# Variants of a minibinder against an addiction module component

The target was an addiction module component from Hyphomicrobiales, possibly a single domain of it.

Target sequence: MTNFATIPEREFASALETMTDEELFELMADLERRSEASKQASPEDDVFAKIVLAETAIEKRFPGQMLVPYKDWKNRPDRLAPR

Starting binder sequence: SIERVKARVRTQALVIIKLMREFGIEPEELRNKFAELFHAYRGAADNTDEEGLERISREFDELEEEVLEEIKRQSQ

Folding the sequences together gives this model.
């Protein structure tokens, strides 16, 4: 079981390069949920930095597509019932 | 291009995060302002709102100046 959202930031950048597209999208969605939960929490959270890094990685894999591949994946119904 | 502006805003956000973490910026108002701007960036990017992104970039410039000014106050 991999908890990518808790990896230290330095190791996180390296991990992004080895992820599949689906793993990267799952991570991005998890980071977004965490950022909403920590909106009123301490800004020392590196969640925002990780979101920037993950967004950059998505843009690198799908240049010029405005994150549409991520948005399409995110809105698929099969994400409604996690196991 | 909108891609260039998005990349600029992401870089600005990382700089501000790094400054706040390295120097232990304490004022909650600066931290809340960053969070609000970051969420505004995500919304503007999602809506392909280039004018909004350029405005947000200028607001991040202003926030960076506020953070740098706070760092100077802490070093008194």
């Amino acid at each position: 079981m991999t908890n990518f959202a808790t990896i230290p930031e330095r190791e996180f950048a390296s991990a992004l390069e080895t992820m599949t597209d689906e793993e990267l999208f799952e991570l991005m969605a998890d980071l977004e949920r965490r950022s909403e939960a920590s909106k009123q929490a301490s800004p020392e959270d590196d969640v925002f930095a990780k979101i920037v890094l993950a967004e950059t990685a998505i843009e690198k894999r799908f240049p010029g597509q405005m994150l549409v591949p991520y948005k399409d994946w995110k809105n698929r119904p099969d994400r409604l019932a996690p196991r | 291009s909108i891609e260039r502006v998005k990349a600029r805003v992401r870089t600005q956000a990382l700089v501000i995060i790094k400054l706040m973490r390295e120097f232990g910026i304490e004022p909650e108002e600066l931290r809340n302002k960053f969070a609000e701007l970051f969420h505004a960036y995500r919304g503007a990017a999602d809506n392909t709102d280039e004018e909004g992104l350029e405005r947000i970039s200028r607001e991040f410039d202003e926030l960076e100046e506020e953070v740098l000014e706070e760092i100077k106050r802490q070093s008194q």

All structures and binding effects were predicted computationally, and none was measured.

## R10Y and L14M

Both edits fell in binder helix 1, where R10 touched target V52 and formed a salt bridge with target E55, and L14 lay against target A49 and V52. The mutant scored far below the starting sequence, which remained the working design. No reliable complex was obtained. Losing a positive charge beside E55 may have contributed, but the edits were not separated.

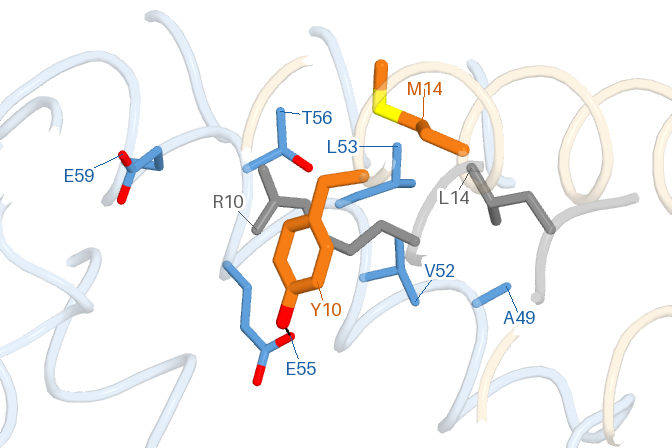
R10Y and L14M near target A49, V52 and E55, with old side chains in gray, new ones in orange and target residues in blue. Each close-up shows one of several predicted models, with close polar atoms joined by dashes; a bond that most other predictions lack is treated as absent in the text.

## I17L and R21S

Further along helix 1, I17 contacted target F48 and A49, and R21 paired with target E9. The edits were predicted to be tolerated, and the working design was kept. L17 retained both contacts, as suited a similar hydrophobic residue, while S21 had no stable partner. The salt bridge therefore appeared dispensable here.

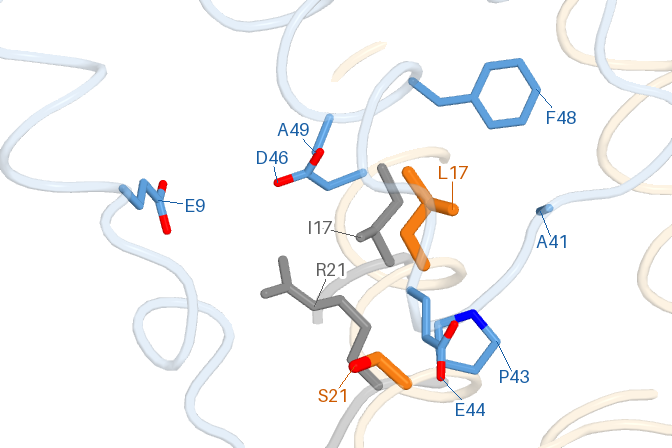
I17L and R21S near target E9, F48 and A49.

## R10Y, F34V and F38Y

Binder R10 met target V52 and E55. In helix 2, F34 touched target F48, and F38 covered target F48, I51 and V52. Replacing all three was predicted to be severely damaging, and the mutant was dropped. It could not be placed with confidence. Lost charge, a smaller residue at 34 or a hydroxyl against the hydrophobic patch could each have mattered.

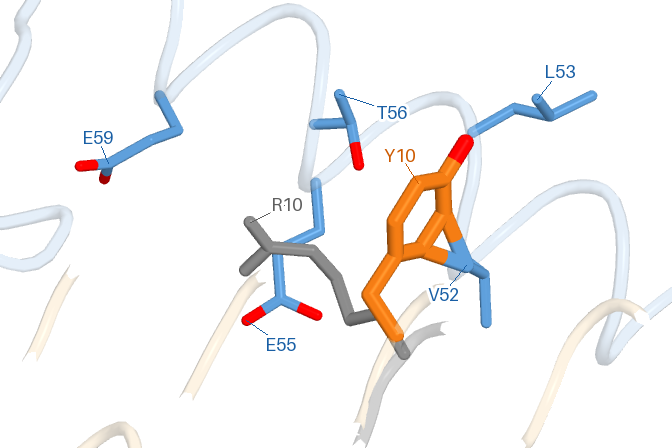
R10Y near target V52, E55 and E59.

## E3N, R10K and H39Q

Binder E3 rested on target G64 and M66, R10 on target V52 and E55, and H39 on target S35. The mutant scored about level with the working design and did not replace it. N3 lost its contacts and Q39 only grazed S35. K10 still touched V52 and E55, hydrogen-bonded to target T56 and paired with target E59, suggesting that another long, positive side chain could serve here.

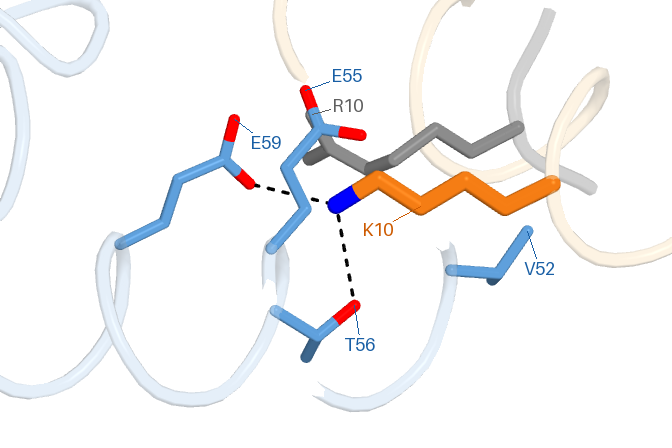
R10K near target V52, E55, T56 and E59.

## R10M and R42Y

Both arginines formed salt bridges with target E55, and R42, in helix 2, also paired with target E32 and touched target I51. The edits were expected to reduce affinity greatly and were discarded. The binding mode was uncertain, but removing two positive charges facing an acidic surface was a plausible cause.

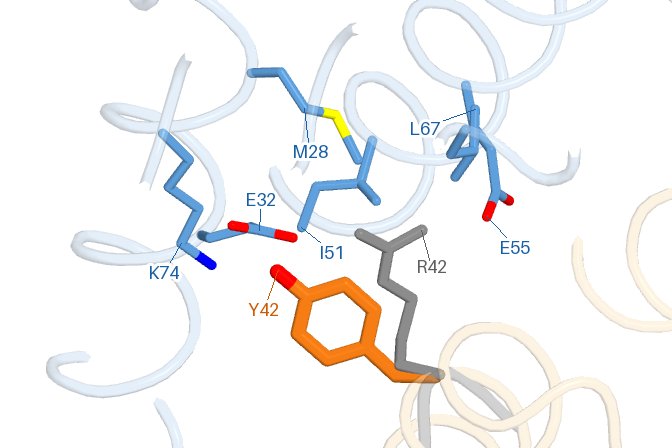
R42Y overlaid on the working design's pose, near target E32, I51 and E55.

## R31L and F34L

In helix 2, R31 leaned on target P43 and F34 on target F48. This mutant scored far below the working design and was set aside. Without a dependable model of the complex, the loss could not be traced to either leucine.

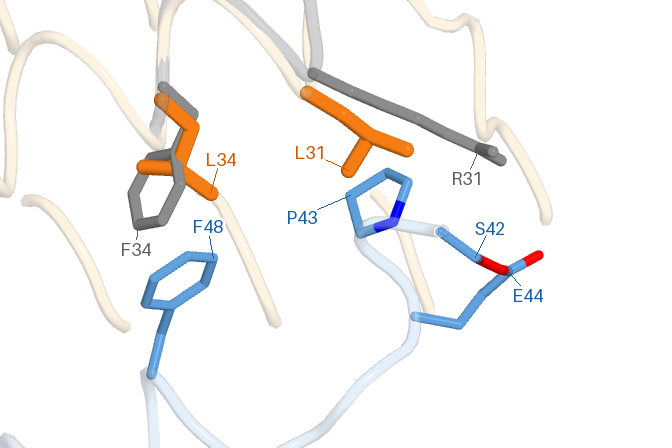
R31L and F34L overlaid on the working design's pose, near target P43 and F48.

## K6A and R21P

Binder K6 and R21 formed salt bridges with target E59 and E9, respectively. The modelled interaction was essentially unchanged, and the working design stood. A6 touched target M66, P21 had no lasting contact, and binder R31 left target P43. Neither bridge seemed essential, and proline's tendency to disrupt helices brought no evident net cost.

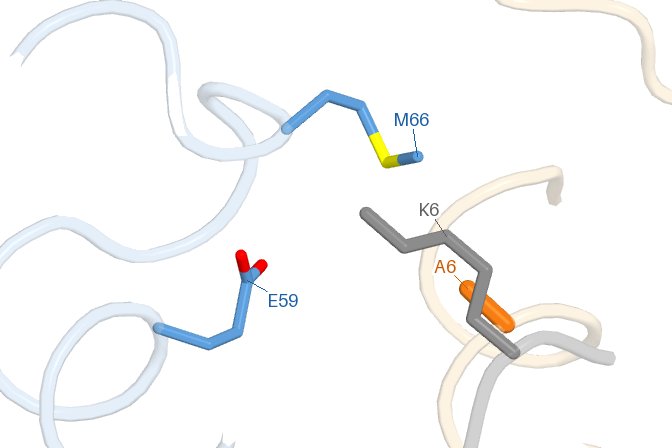
K6A near target E59 and M66.

## R10I and R42K

Binder R10 contacted target V52 and E55, while R42 spanned target E32, I51 and E55. These edits were predicted to be highly damaging and were not retained. No trustworthy pose emerged. Isoleucine removed the charge at 10, and lysine, though positive, may not have reproduced arginine's reach to both glutamates.

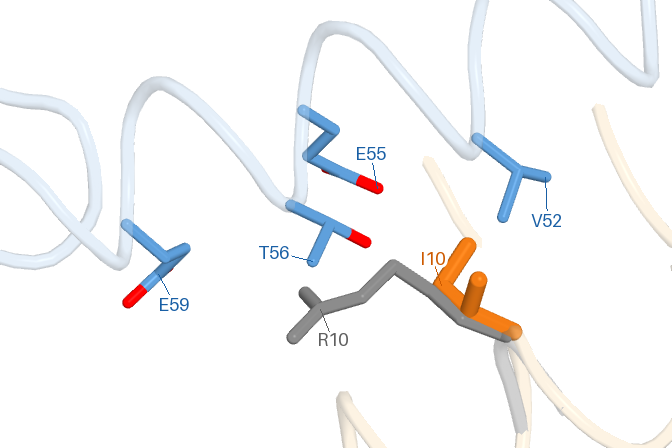
R10I overlaid on the working design's pose, near target V52, E55 and E59.

## R10H and L14M

Binder R10 and L14 shared target V52 and also reached target E55 and A49, respectively. The mutant scored below the working design, which was kept. Its placement was unresolved. Histidine, short and mostly neutral, was probably a poor substitute for arginine, although M14 may also have contributed.

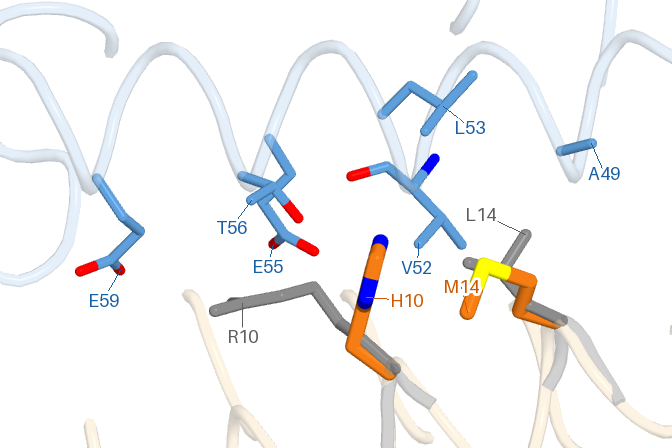
R10H and L14M overlaid on the working design's pose, near target A49, V52 and E55.

## E3P, R31Y and T48L

Binder E3 touched target G64 and M66, R31 touched target P43, and the loop residue T48 had no stable partner. The modelled interaction became stronger, and this mutant became the working design. P3 and L48 both contacted target M66, while Y31 lay against target A41 and F48. Binder K6 gained target M66 and a salt bridge to target E55, K18 paired with target E9, and binder D46 lost its bridge to target K71. Broader hydrophobic coverage probably helped, though no edit was tested alone.

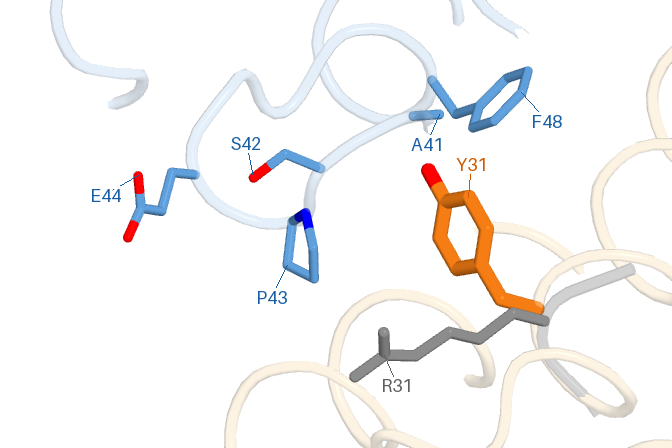
R31Y near target A41, P43 and F48.

## I17M, K18E and H39M

In the new working design, I17 touched target F48 and A49, K18 paired with target E9, and H39 met target S35. The edits were expected to reduce affinity and were rejected. M17 added target V52 and M39 reached target F48, but E18 had no partner, and binder R10 lost its bridges to target E55 and E59. Repulsion between binder E18 and target E9 may have outweighed the added packing.

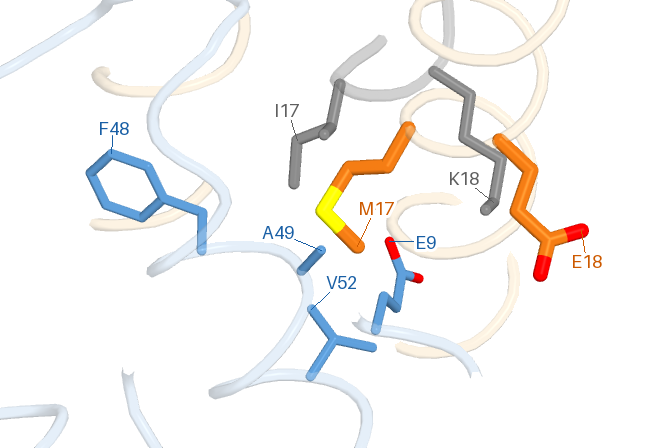
I17M and K18E near target E9, F48, A49 and V52.

## I2W, K6W and F38I

Binder I2 and K6 contacted target M66, K6 also paired with target E55 and E59, and F38 covered target F48, I51 and V52. The modelled interaction became much weaker, leaving the working design in place. Both tryptophans touched M66, and W6 also met target E59 and L67, but I38 kept only F48 and binder R10 lost its salt bridges. Reduced coverage of the hydrophobic patch or crowding by the tryptophans could have been responsible.

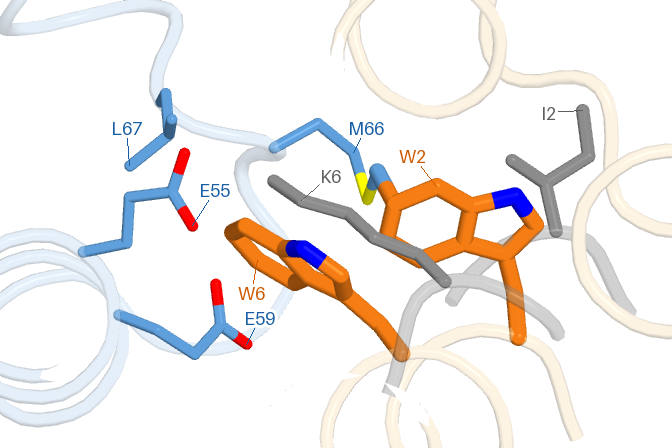
K6W and I2W near target E59, M66 and L67.

## I17W, K18L and L48D

Binder I17 sat against target F48 and A49, K18 paired with target E9, and L48 touched target M66. The combination was predicted to be strongly damaging and was not adopted. W17 kept its partners, L18 only brushed E9, and D48 exchanged M66 for a salt bridge with target K71. Binder K6 lost its bridges and lay near the like-charged K71. The new ion pair apparently did not offset these losses.

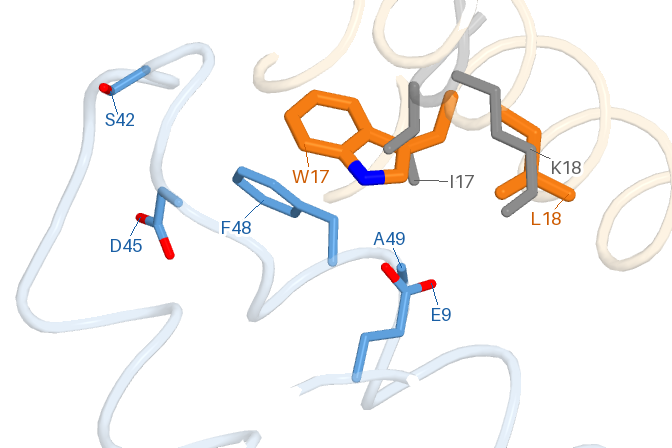
I17W and K18L near target E9, F48 and A49.

## F34I and F38Y

Both phenylalanines contacted target F48, with F38 extending to target I51 and V52. Scoring far below the working design, the mutant was dropped. No confident arrangement was found. A buried hydroxyl at 38 or a β-branched residue at 34 might have disturbed the packing.

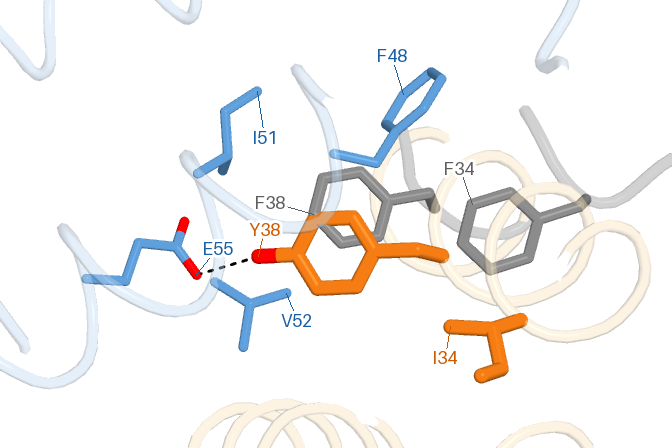
F38Y and F34I near target F48, I51 and V52.

## K6A and K18Y

Binder K6 touched target M66 and paired with target E55 and E59, while K18 paired with target E9. The edits were predicted to be advantageous and were carried forward. A6 kept M66, and Y18 lay against E9 and hydrogen-bonded to it. Binder R42 added packing on target E32 and binder D46 regained its bridge to target K71, whereas R10 lost target V52 and its salt bridges. Because K6A had appeared in a neutral mutant, Y18 was a plausible contributor, but the differing backgrounds left this open.

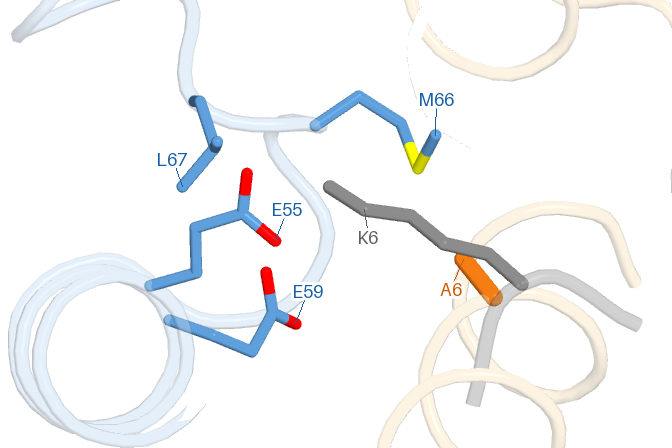
K6A near target E55, E59 and M66.

## A13I and F34L

A13, in helix 1, had no persistent target contact, and F34 touched target F48. This mutant scored above the working design and replaced it. I13 reached target V52, as did R10 again. L34 made no stable contact, binder F38 left V52, and Y31 left target A41 and S42. The larger residue at 13 may have filled unused space. Leucine at 34, previously part of a damaging pair, was evidently acceptable in this setting.

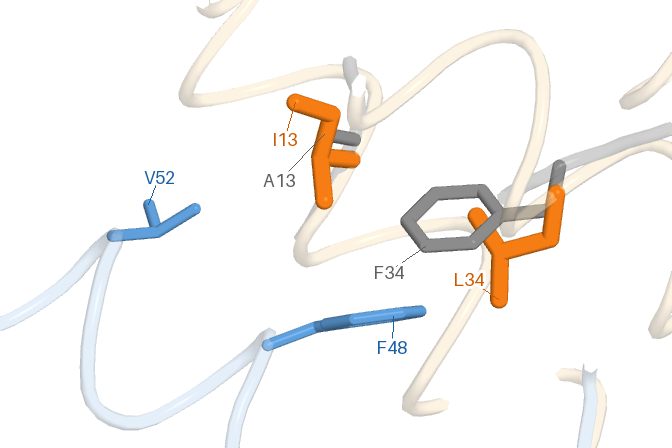
F34L and A13I near target F48 and V52.

## R10L and R21H

Binder R10 now lay against target V52 and E55 without a salt bridge, and R21 paired with target E9. The edits were expected to reduce affinity sharply and were discarded. L10 touched target E55 and T56, H21 scarcely reached E9, and binder Y18 lost its hydrogen bond. Binder L14 also traded target A49 for T56. Since R21 had been replaceable before, lost positive charge at 10 was the likelier cause.

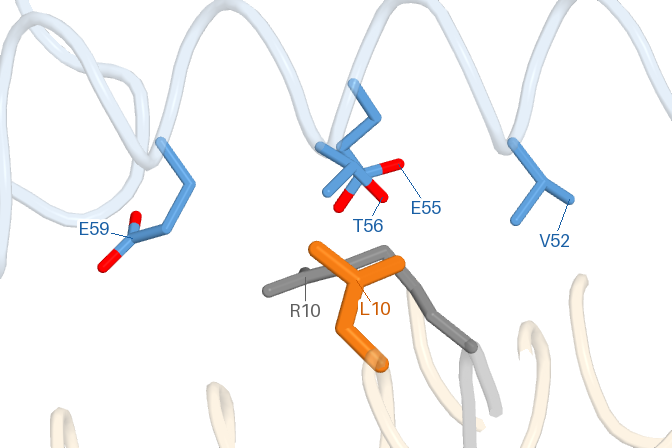
R10L near target V52, E55, T56 and E59.

## A6S, I13V and R21V

Binder A6 touched target M66, I13 touched target V52, and R21 paired with target E9. The modelled interaction weakened, so the working design was retained. S6 and V13 kept their partners, V21 moved to target P43, and binder Y18 lost its hydrogen bond to E9. A looser hold on E9 or the smaller residue at 13 may have accounted for the decline.

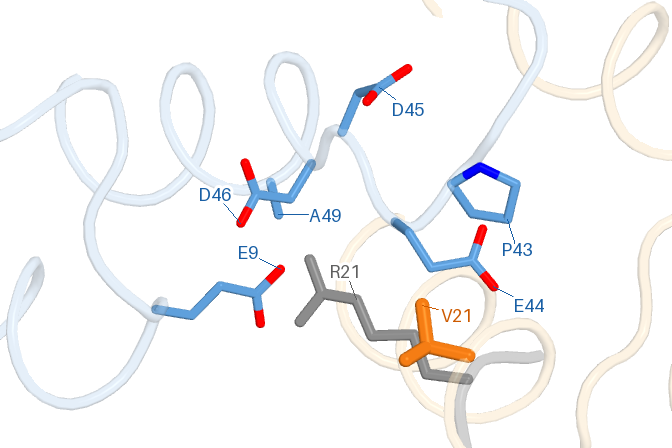
R21V near target E9 and P43.

## Final design

The best design carried E3P, K6A, A13I, K18Y, R31Y, F34L and T48L. It scored far above the start, and its interface was predicted with confidence.

Final sequence: SIPRVAARVRTQILVIIYLMREFGIEPEELYNKLAELFHAYRGAADNLDEEGLERISREFDELEEEVLEEIKRQSQ

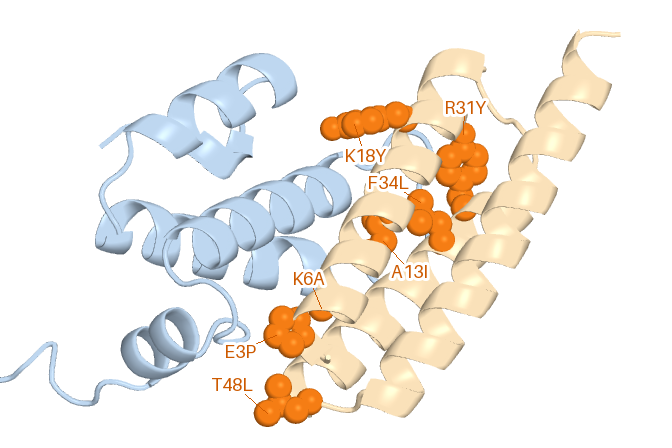
The final complex, with the target in pale blue, the binder in pale orange and side chains differing from the start as orange spheres.

## What the predictions favored

The predictions favored hydrophobic coverage of target F48, A49, I51 and V52, supplied by binder I13, L14, I17, A35 and F38. Leucine was tolerated at 17, but every mutant replacing F38 scored far lower. Nonpolar residues at binder positions 2, 3, 6 and 48 formed a second cluster around target M66, and Y31 met the target loop at P43.

The acidic target residues E32, E55 and E59 favored long, positive side chains: arginine or lysine at binder position 10 and arginine at 42, alongside a hydrogen bond from Y41 to target E55. Binder Y18 and R21 engaged target E9, although the salt bridges from positions 6 and 21 were dispensable in the starting background.

The predictions argued against uncharged residues at binder position 10, acidic residues at 18 or 48, and tryptophans at 2, 6 or 17. Every mutant combined edits, so these preferences for individual positions remained inferences.